# Mutating a nanobody against SR1 protein

The target, SR1 protein: MLTIKCADCKTKIMKYKKIGRGKVLRCYRDRITRLYDYKVEGDELKCGNCGNVIGDIEKKQVDMNQHSFTYSGHKEKK

The starting nanobody (both chains numbered sequentially): QVQLQESGGGLEQAGDSLRLSCAASGLTSRYVEAGWFRQAPGKEREFVAYISWSGGSTYYTNSVKGRFTISRDNAKNTVYLQMNSLKPEDTAVYYCARGLLINGRLSPSYNSYWGQGTQVTVSS

Backbone model:
Amino acid sequence: MLTIKCADCKTKIMKYKKIGRGKVLRCYRDRITRLYDYKVEGDELKCGNCGNVIGDIEKKQVDMNQHSFTYSGHKEKK
Amino acid sequence: QVQLQESGGGLEQAGDSLRLSCAASGLTSRYVEAGWFRQAPGKEREFVAYISWSGGSTYYTNSVKGRFTISRDNAKNTVYLQMNSLKPEDTAVYYCARGLLINGRLSPSYNSYWGQGTQVTVSS
């Protein structure tokens, strides 16, 4: 389970169940377990506190903007 | 810019039916979900129902399963809540919301857009 935060202001954005090792390139919508301070404007997911663009909202996933967030916690084994 | 407007609330007797509507204007997002929440006096706002952006998935809080049905009309950018077999415990202000949903759960604090609410009162 990962906690994903805005890189600019450290605001908590989501908890995400990352399966497998590697970068968080996408957050699949059915593996997002909690949402916190976020905003949707058009098809952009933004930090709810500062407006930093966290990623692009697609049908089944959020395509993550790699320098816009940090994360902590455990990636889960398959 | 984005505005949500609920309508259809009123005073009903137990066992009656009521249909709520929520029209959105200015909403340009392609893939955001919709939901209904309610707040009774002195209580926290609670989740009632969810519908996915495509309309293919719905979820309900346990106390309304089998009685309430959420639906959407994408051409009118409108979401509905059909409320059947009303009970006094359904008395609340009902709010519609748009945002990202996870596994059928919405937190009231984290939805991007909210309506102003419509009162539903159910007498015994």

Every structure and every effect on binding described here was computed, not measured.

## Trial 1: Y31H

Y31H, in CDR1, was predicted to bind worse than the starting design. The tyrosine had rested against target I57, E58 and K59, with its backbone hydrogen-bonded to target R29. The variant could not be placed reliably, perhaps because the smaller, more polar histidine covered that patch less well.

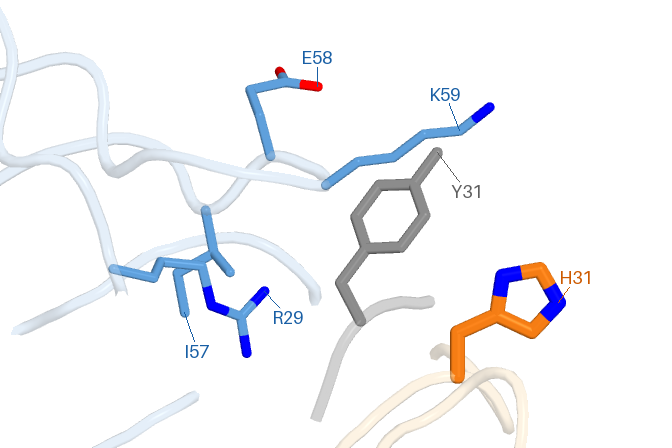
Y31H laid onto the earlier pose, with the old side chain gray, the new one orange, and target R29, I57, E58 and K59 blue. Each close-up shows one of several predicted models, with close polar atoms joined by dashes; the discussion ignores those that don't recur across predictions.

## Trial 2: R30H

The calculation disfavored R30H. This CDR1 arginine had held target D43 through a salt bridge and a backbone hydrogen bond, and the variant's pose was uncertain. Histidine, shorter and mostly neutral, was probably a poor partner for the carboxylate.

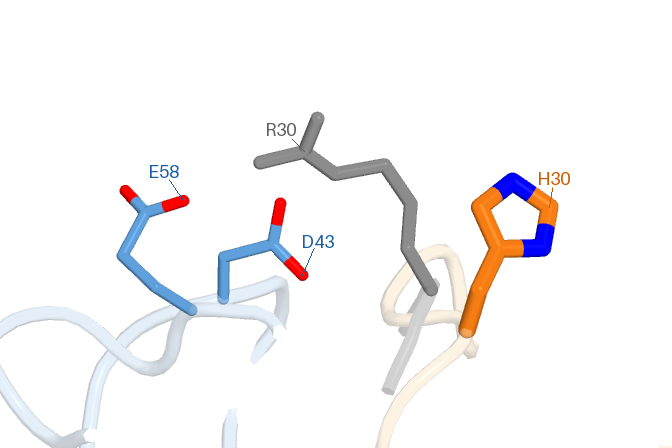
R30H with target D43 and E58.

## Trial 3: S29V+Y110D

S29V+Y110D came out behind in the prediction. In CDR1, S29 had hydrogen-bonded to the backbone of target G42, while Y110 in CDR3 lay against target L35 and D37. No dependable pose emerged. Losing the serine hydroxyl or placing an acid near target D37 could each have been responsible.

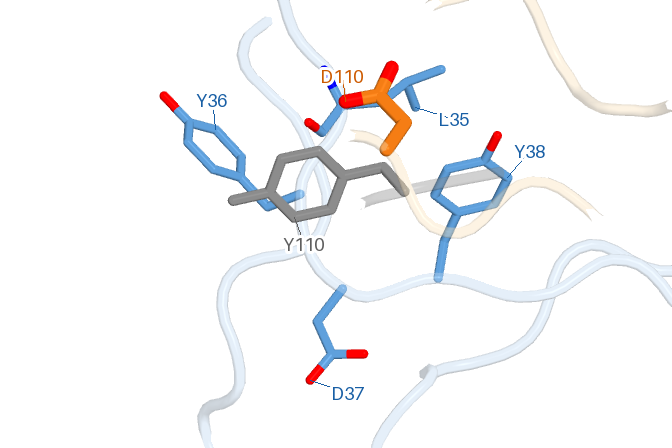
Y110D with target L35, Y36, D37 and Y38.

## Trial 4: Y110F

Y110F was predicted to boost binding, and this variant became the incumbent. The ring kept its contact with target L35 and exchanged target D37 for Y36. Without its hydroxyl, it may have settled more comfortably among those hydrophobic neighbors.

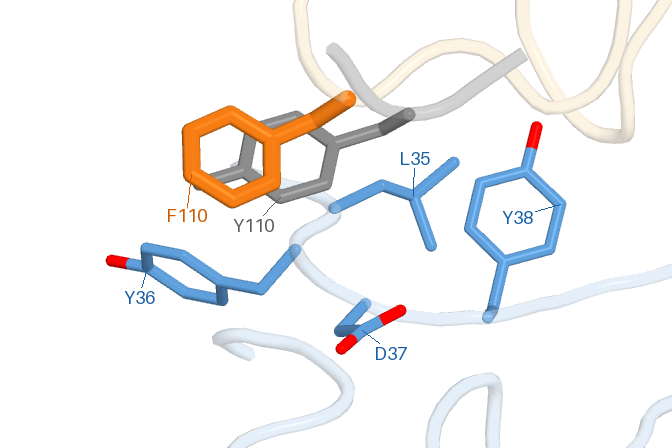
Y110F with target L35, Y36, D37 and Y38.

## Trial 5: V32G

Added to Y110F, V32G was predicted to bind far worse. The CDR1 valine had made a hydrophobic contact with target V40, and the variant found no trustworthy pose. Glycine presumably left a gap there and may also have loosened the loop.

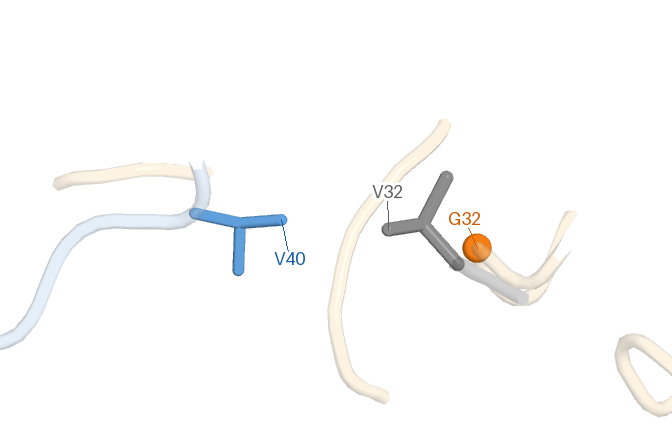
V32G beside target V40.

## Trial 6: R105F

R105F, in CDR3, was disfavored by the calculation. The arginine had hydrogen-bonded to the backbone of target I32, whereas phenylalanine made no lasting contact with the target. A phenyl ring has no donor to offer a backbone carbonyl, which plausibly explained the loss.

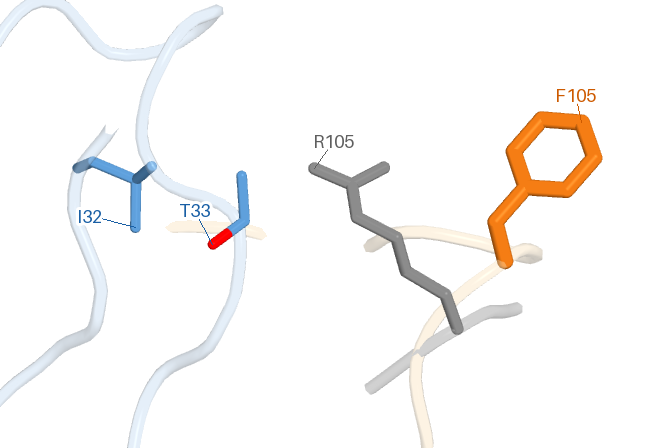
R105F with target I32 and T33.

## Trial 7: S29I+Y31K

The CDR1 pair S29I+Y31K fell far behind the incumbent in the prediction, with no reliable placement. Isoleucine lacked the hydroxyl that had reached the backbone of target G42, and lysine replaced the ring on target I57, E58 and K59 with a flexible, charged chain. The two effects could not be separated.

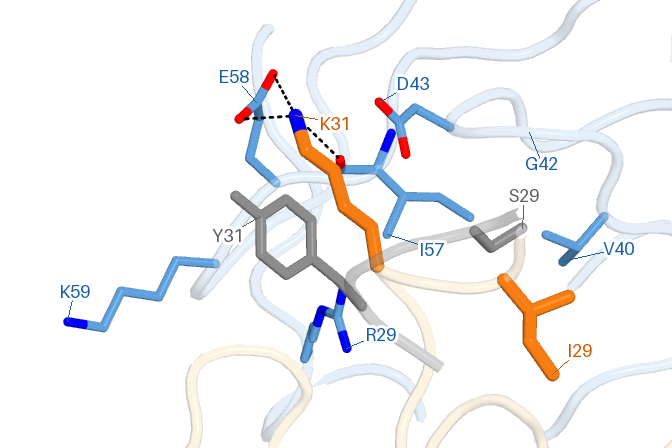
S29I+Y31K with target residues including R29, G42, I57, E58 and K59.

## Trial 8: G99W

G99W was predicted to diminish binding. This glycine, at the start of CDR3, had only grazed target Y38, and the tryptophan variant had no well-defined pose. A light contact need not mean spare room: the indole may have been too bulky, or the loop may have needed glycine's backbone freedom.

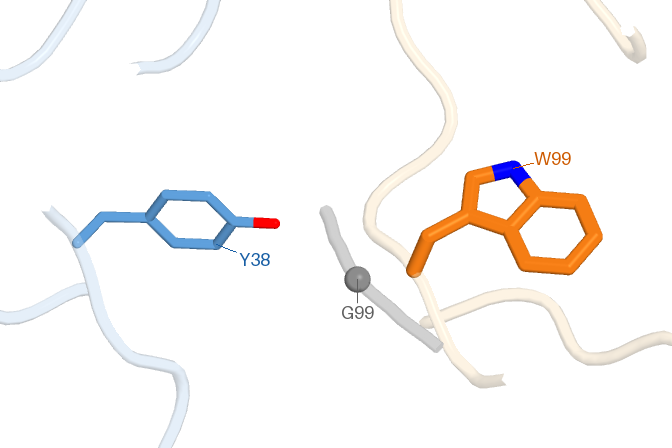
G99W beside target Y38.

## Trial 9: S112V

With S112V in CDR3, the nanobody was predicted to bind worse. The serine had hydrogen-bonded to target Y38, which a valine side chain cannot do. That was the likely cost, although the variant's pose was too uncertain to confirm it.

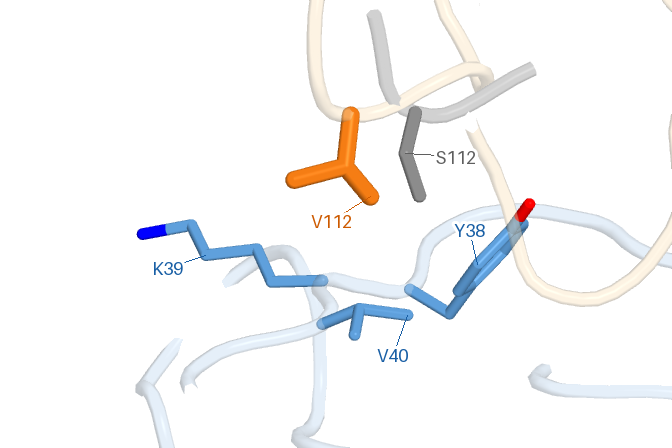
S112V with target Y38, K39 and V40.

## Trial 10: L100P

The calculation strongly disfavored L100P. The CDR3 leucine had nestled among target L35, Y38, L45, I57 and V62, its backbone hydrogen-bonding to target R29 and Y38. The variant gave no credible complex. Proline, with little reach and no amide hydrogen, probably disrupted both the packing and the backbone bonding.

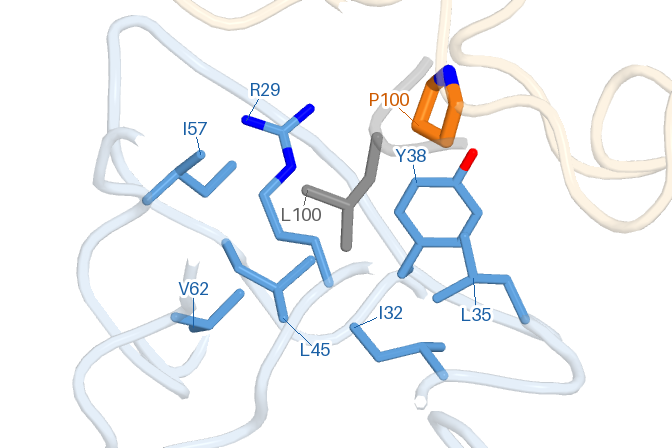
L100P with target R29, I32, L35, Y38, L45, I57 and V62.

## Trial 11: L101I+F110Y

L101I+F110Y, both in CDR3, came out behind in the prediction and left the pose unresolved. L101 had touched target I32 and L35, and F110 target L35 and Y36. Restoring tyrosine reversed the favorable mutation of trial 4 and could have accounted for the result alone, so the effect of isoleucine remained unknown.

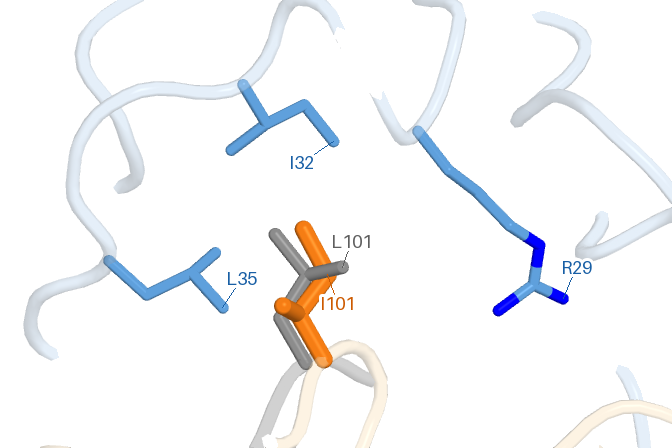
L101I with target R29, I32 and L35.

## Trial 12: E33D

E33D, in CDR1, was predicted to bind far better and joined Y110F in the incumbent. E33 had formed a salt bridge with target R29 in the starting design but had no stable contact after Y110F. Aspartate restored that bridge, and the pose shifted. Binder I102 gained contacts with target I32, T33 and L35, while binder L100 lost target L45 and V62 and its backbone bond to R29. The shorter acid may have paired with the arginine in an orientation that also suited CDR3.

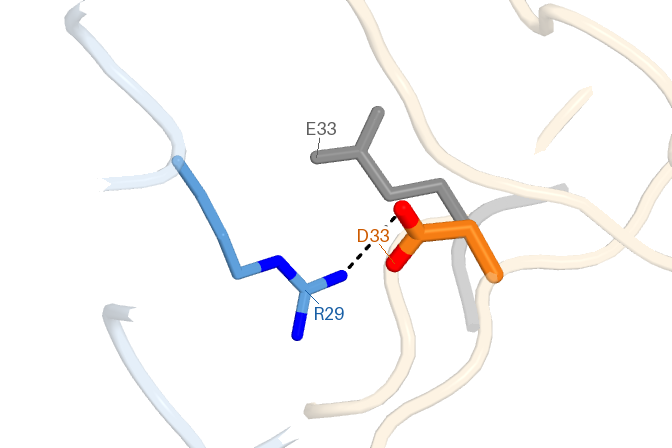
E33D beside target R29.

## Trial 13: F110T

F110T came out far behind the new incumbent in the prediction. In the shifted pose, F110 had leaned on target K39 and made a backbone-to-backbone hydrogen bond with target Y38. Threonine instead touched target Y36 and D37. Binder L100 and S107 both lost target L35, and S107 lost its backbone bond to Y38, suggesting that the disturbance spread along CDR3.

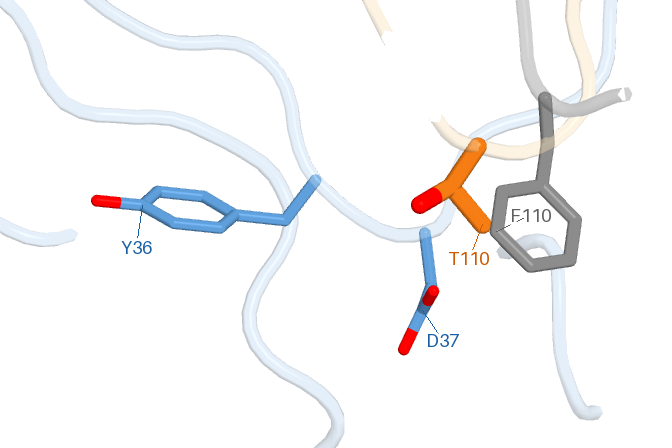
F110T with target Y36 and D37, the old binder laid onto the new pose.

## Trial 14: Y31I+S112D

Y31I+S112D was predicted to diminish binding greatly, and no convincing pose was found. Y31 had still covered target I57, E58 and K59, whereas S112 no longer had a consistent partner. Loss of the ring was the more obvious suspect, but the added charge in CDR3 could also have contributed.

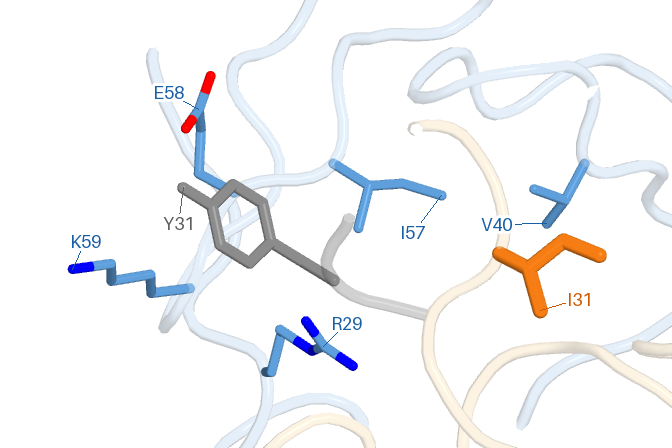
Y31I laid onto the earlier pose, with target R29, V40, I57, E58 and K59.

## Trial 15: V32I

V32I was disfavored by the calculation. Isoleucine kept the contact with target V40, but binder S107 lost its hold on target L35 and Y38, and binder S109 lost target V40. The extra methyl group may have nudged CDR3 aside. Together with V32G, this suggested a site sized for valine.

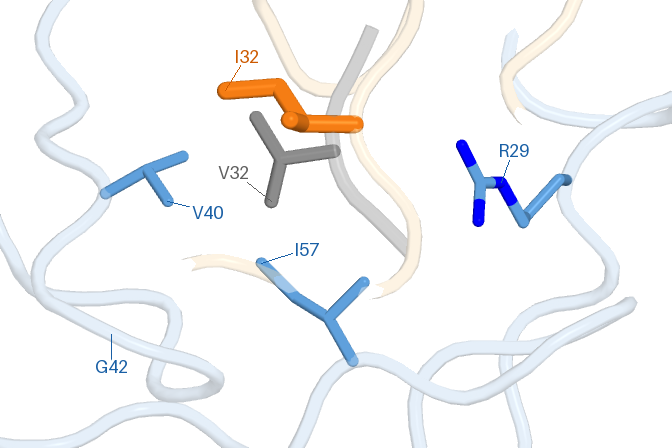
V32I with target R29, V40, G42 and I57.

## Trial 16: F110T+Y113K

F110T+Y113K came out ahead in the prediction, and both mutations were carried forward with E33D. T110 kept the backbone-to-backbone bond with target Y38, added a side-chain hydrogen bond to that residue's backbone, and touched target D37. Binder N111 gained contact with target K39 and a hydrogen bond to the V40 backbone. Binder L27 reached target E41, while S107 let go of target L35.

Since F110T alone had been strongly disfavored on the same incumbent, Y113K made the difference in this pairing. Yet neither tyrosine nor lysine at this CDR3 position held a persistent target contact, so direct contacts did not explain it. Lysine may have let the loop lie differently, and it was never tried alone.

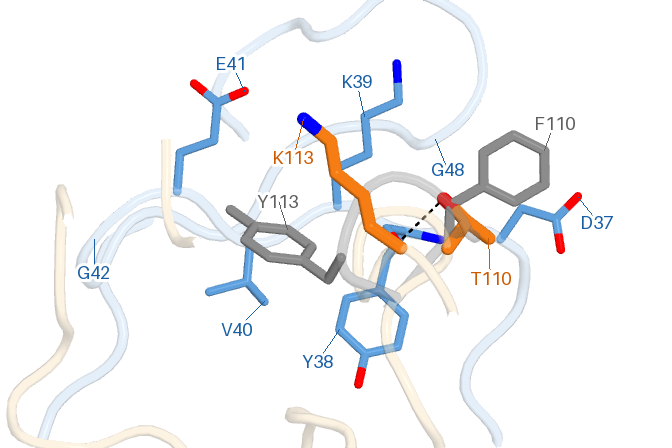
F110T+Y113K with target residues including D37, Y38, K39, V40 and E41.

## Trial 17: T28V+L100I

T28V+L100I came out about level in the prediction, so the incumbent stayed. In CDR1, either residue at position 28 merely brushed target G42. I100 kept target L35 and the backbone bond to Y38, but leaned on Y38 in place of I57. Elsewhere, binder Q1, L27 and N103 gained hydrogen bonds, while L27 lost its packing against target G42 and Y31 its backbone bond to target D43. These changes apparently balanced.

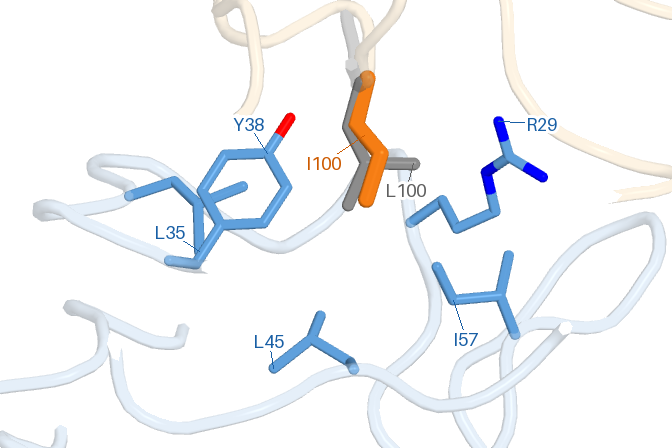
L100I with target R29, L35, Y38, L45 and I57.

## Trial 18: S109N

S109N, in CDR3, was predicted to bind far worse. The serine had fitted against target Y38, K39 and V40, with a backbone hydrogen bond to Y38. Asparagine gave up Y38 and bonded to the backbone of V40, while binder N111 lost its own bond there and its contact with target K39. Binder N103 and T110 gained backbone partners without making up the deficit. The longer amide may have displaced N111 and upset the loop's fit along the target strand.

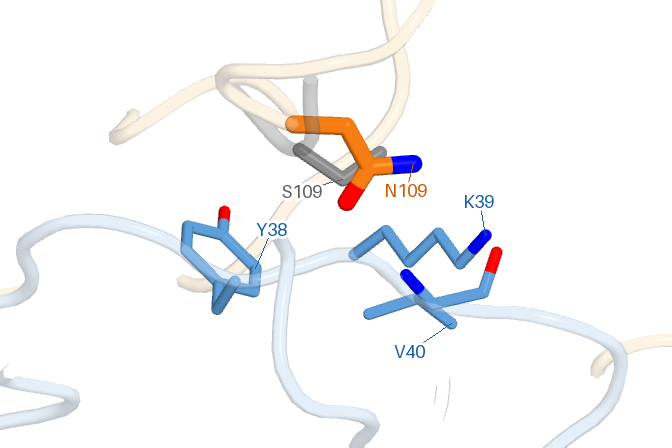
S109N with target Y38, K39 and V40.

## Trial 19: S29G+Y31D

The calculation heavily disfavored S29G+Y31D. S29 had bonded to the backbone of target G42, and Y31 had engaged target R29, D43, I57, E58 and K59, but neither replacement kept a stable contact. Binder L27 also lost target E41 and G42, and R30 its backbone bond to target D43. Despite new CDR3 contacts, CDR1 seemed to have peeled away, perhaps through added flexibility, loss of the ring or repulsion from nearby target acids.

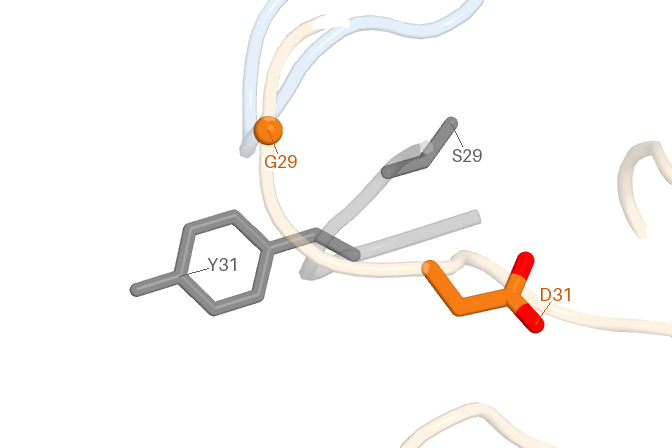
S29G+Y31D, the old binder laid onto the new pose, with no target residue near enough to draw.

## The resulting design: E33D+Y110T+Y113K

The best design was the incumbent from trial 16, which was predicted to bind far better than the starting nanobody and had a confidently modelled interface.

Its sequence: QVQLQESGGGLEQAGDSLRLSCAASGLTSRYVDAGWFRQAPGKEREFVAYISWSGGSTYYTNSVKGRFTISRDNAKNTVYLQMNSLKPEDTAVYYCARGLLINGRLSPSTNSKWGQGTQVTVSS

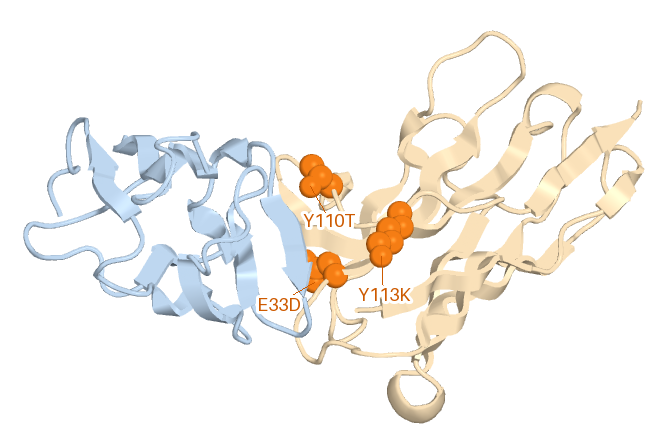
The whole complex, with the target pale blue, the binder pale orange, and the side chains of E33D+Y110T+Y113K as orange spheres.

## What SR1 wants from a binder

In CDR1, the predictions favored serine at 29 for the backbone of target G42, arginine at 30 for target D43, and tyrosine at 31 over target I57, E58 and K59. They also preferred valine at 32 against target V40 and a short acid, aspartate, at 33 for target R29. W53 in CDR2 contacted target K59 but was never varied.

In CDR3, they favored a branched hydrophobic residue at 100 against target L35 and its neighbors, with the unmutated I102 covering target I32 and L35. Binder residues 107 and 109 to 111 hydrogen-bonded along the target strand from Y38 to V40, where a small serine suited position 109. Position 110 depended on context: phenylalanine was preferred to tyrosine early on, and threonine was favored only alongside K113.

The predictions argued against replacing the ring at binder position 31, removing the charge at 30, resizing 32, or putting tryptophan at 99, proline at 100 or asparagine at 109. They also disfavored trading hydrogen-bonding side chains at 105 and 112 for hydrophobic ones in the earlier pose. Fit appeared to matter down to a single carbon, which improved predicted binding when removed at 33 and worsened it when added at 32.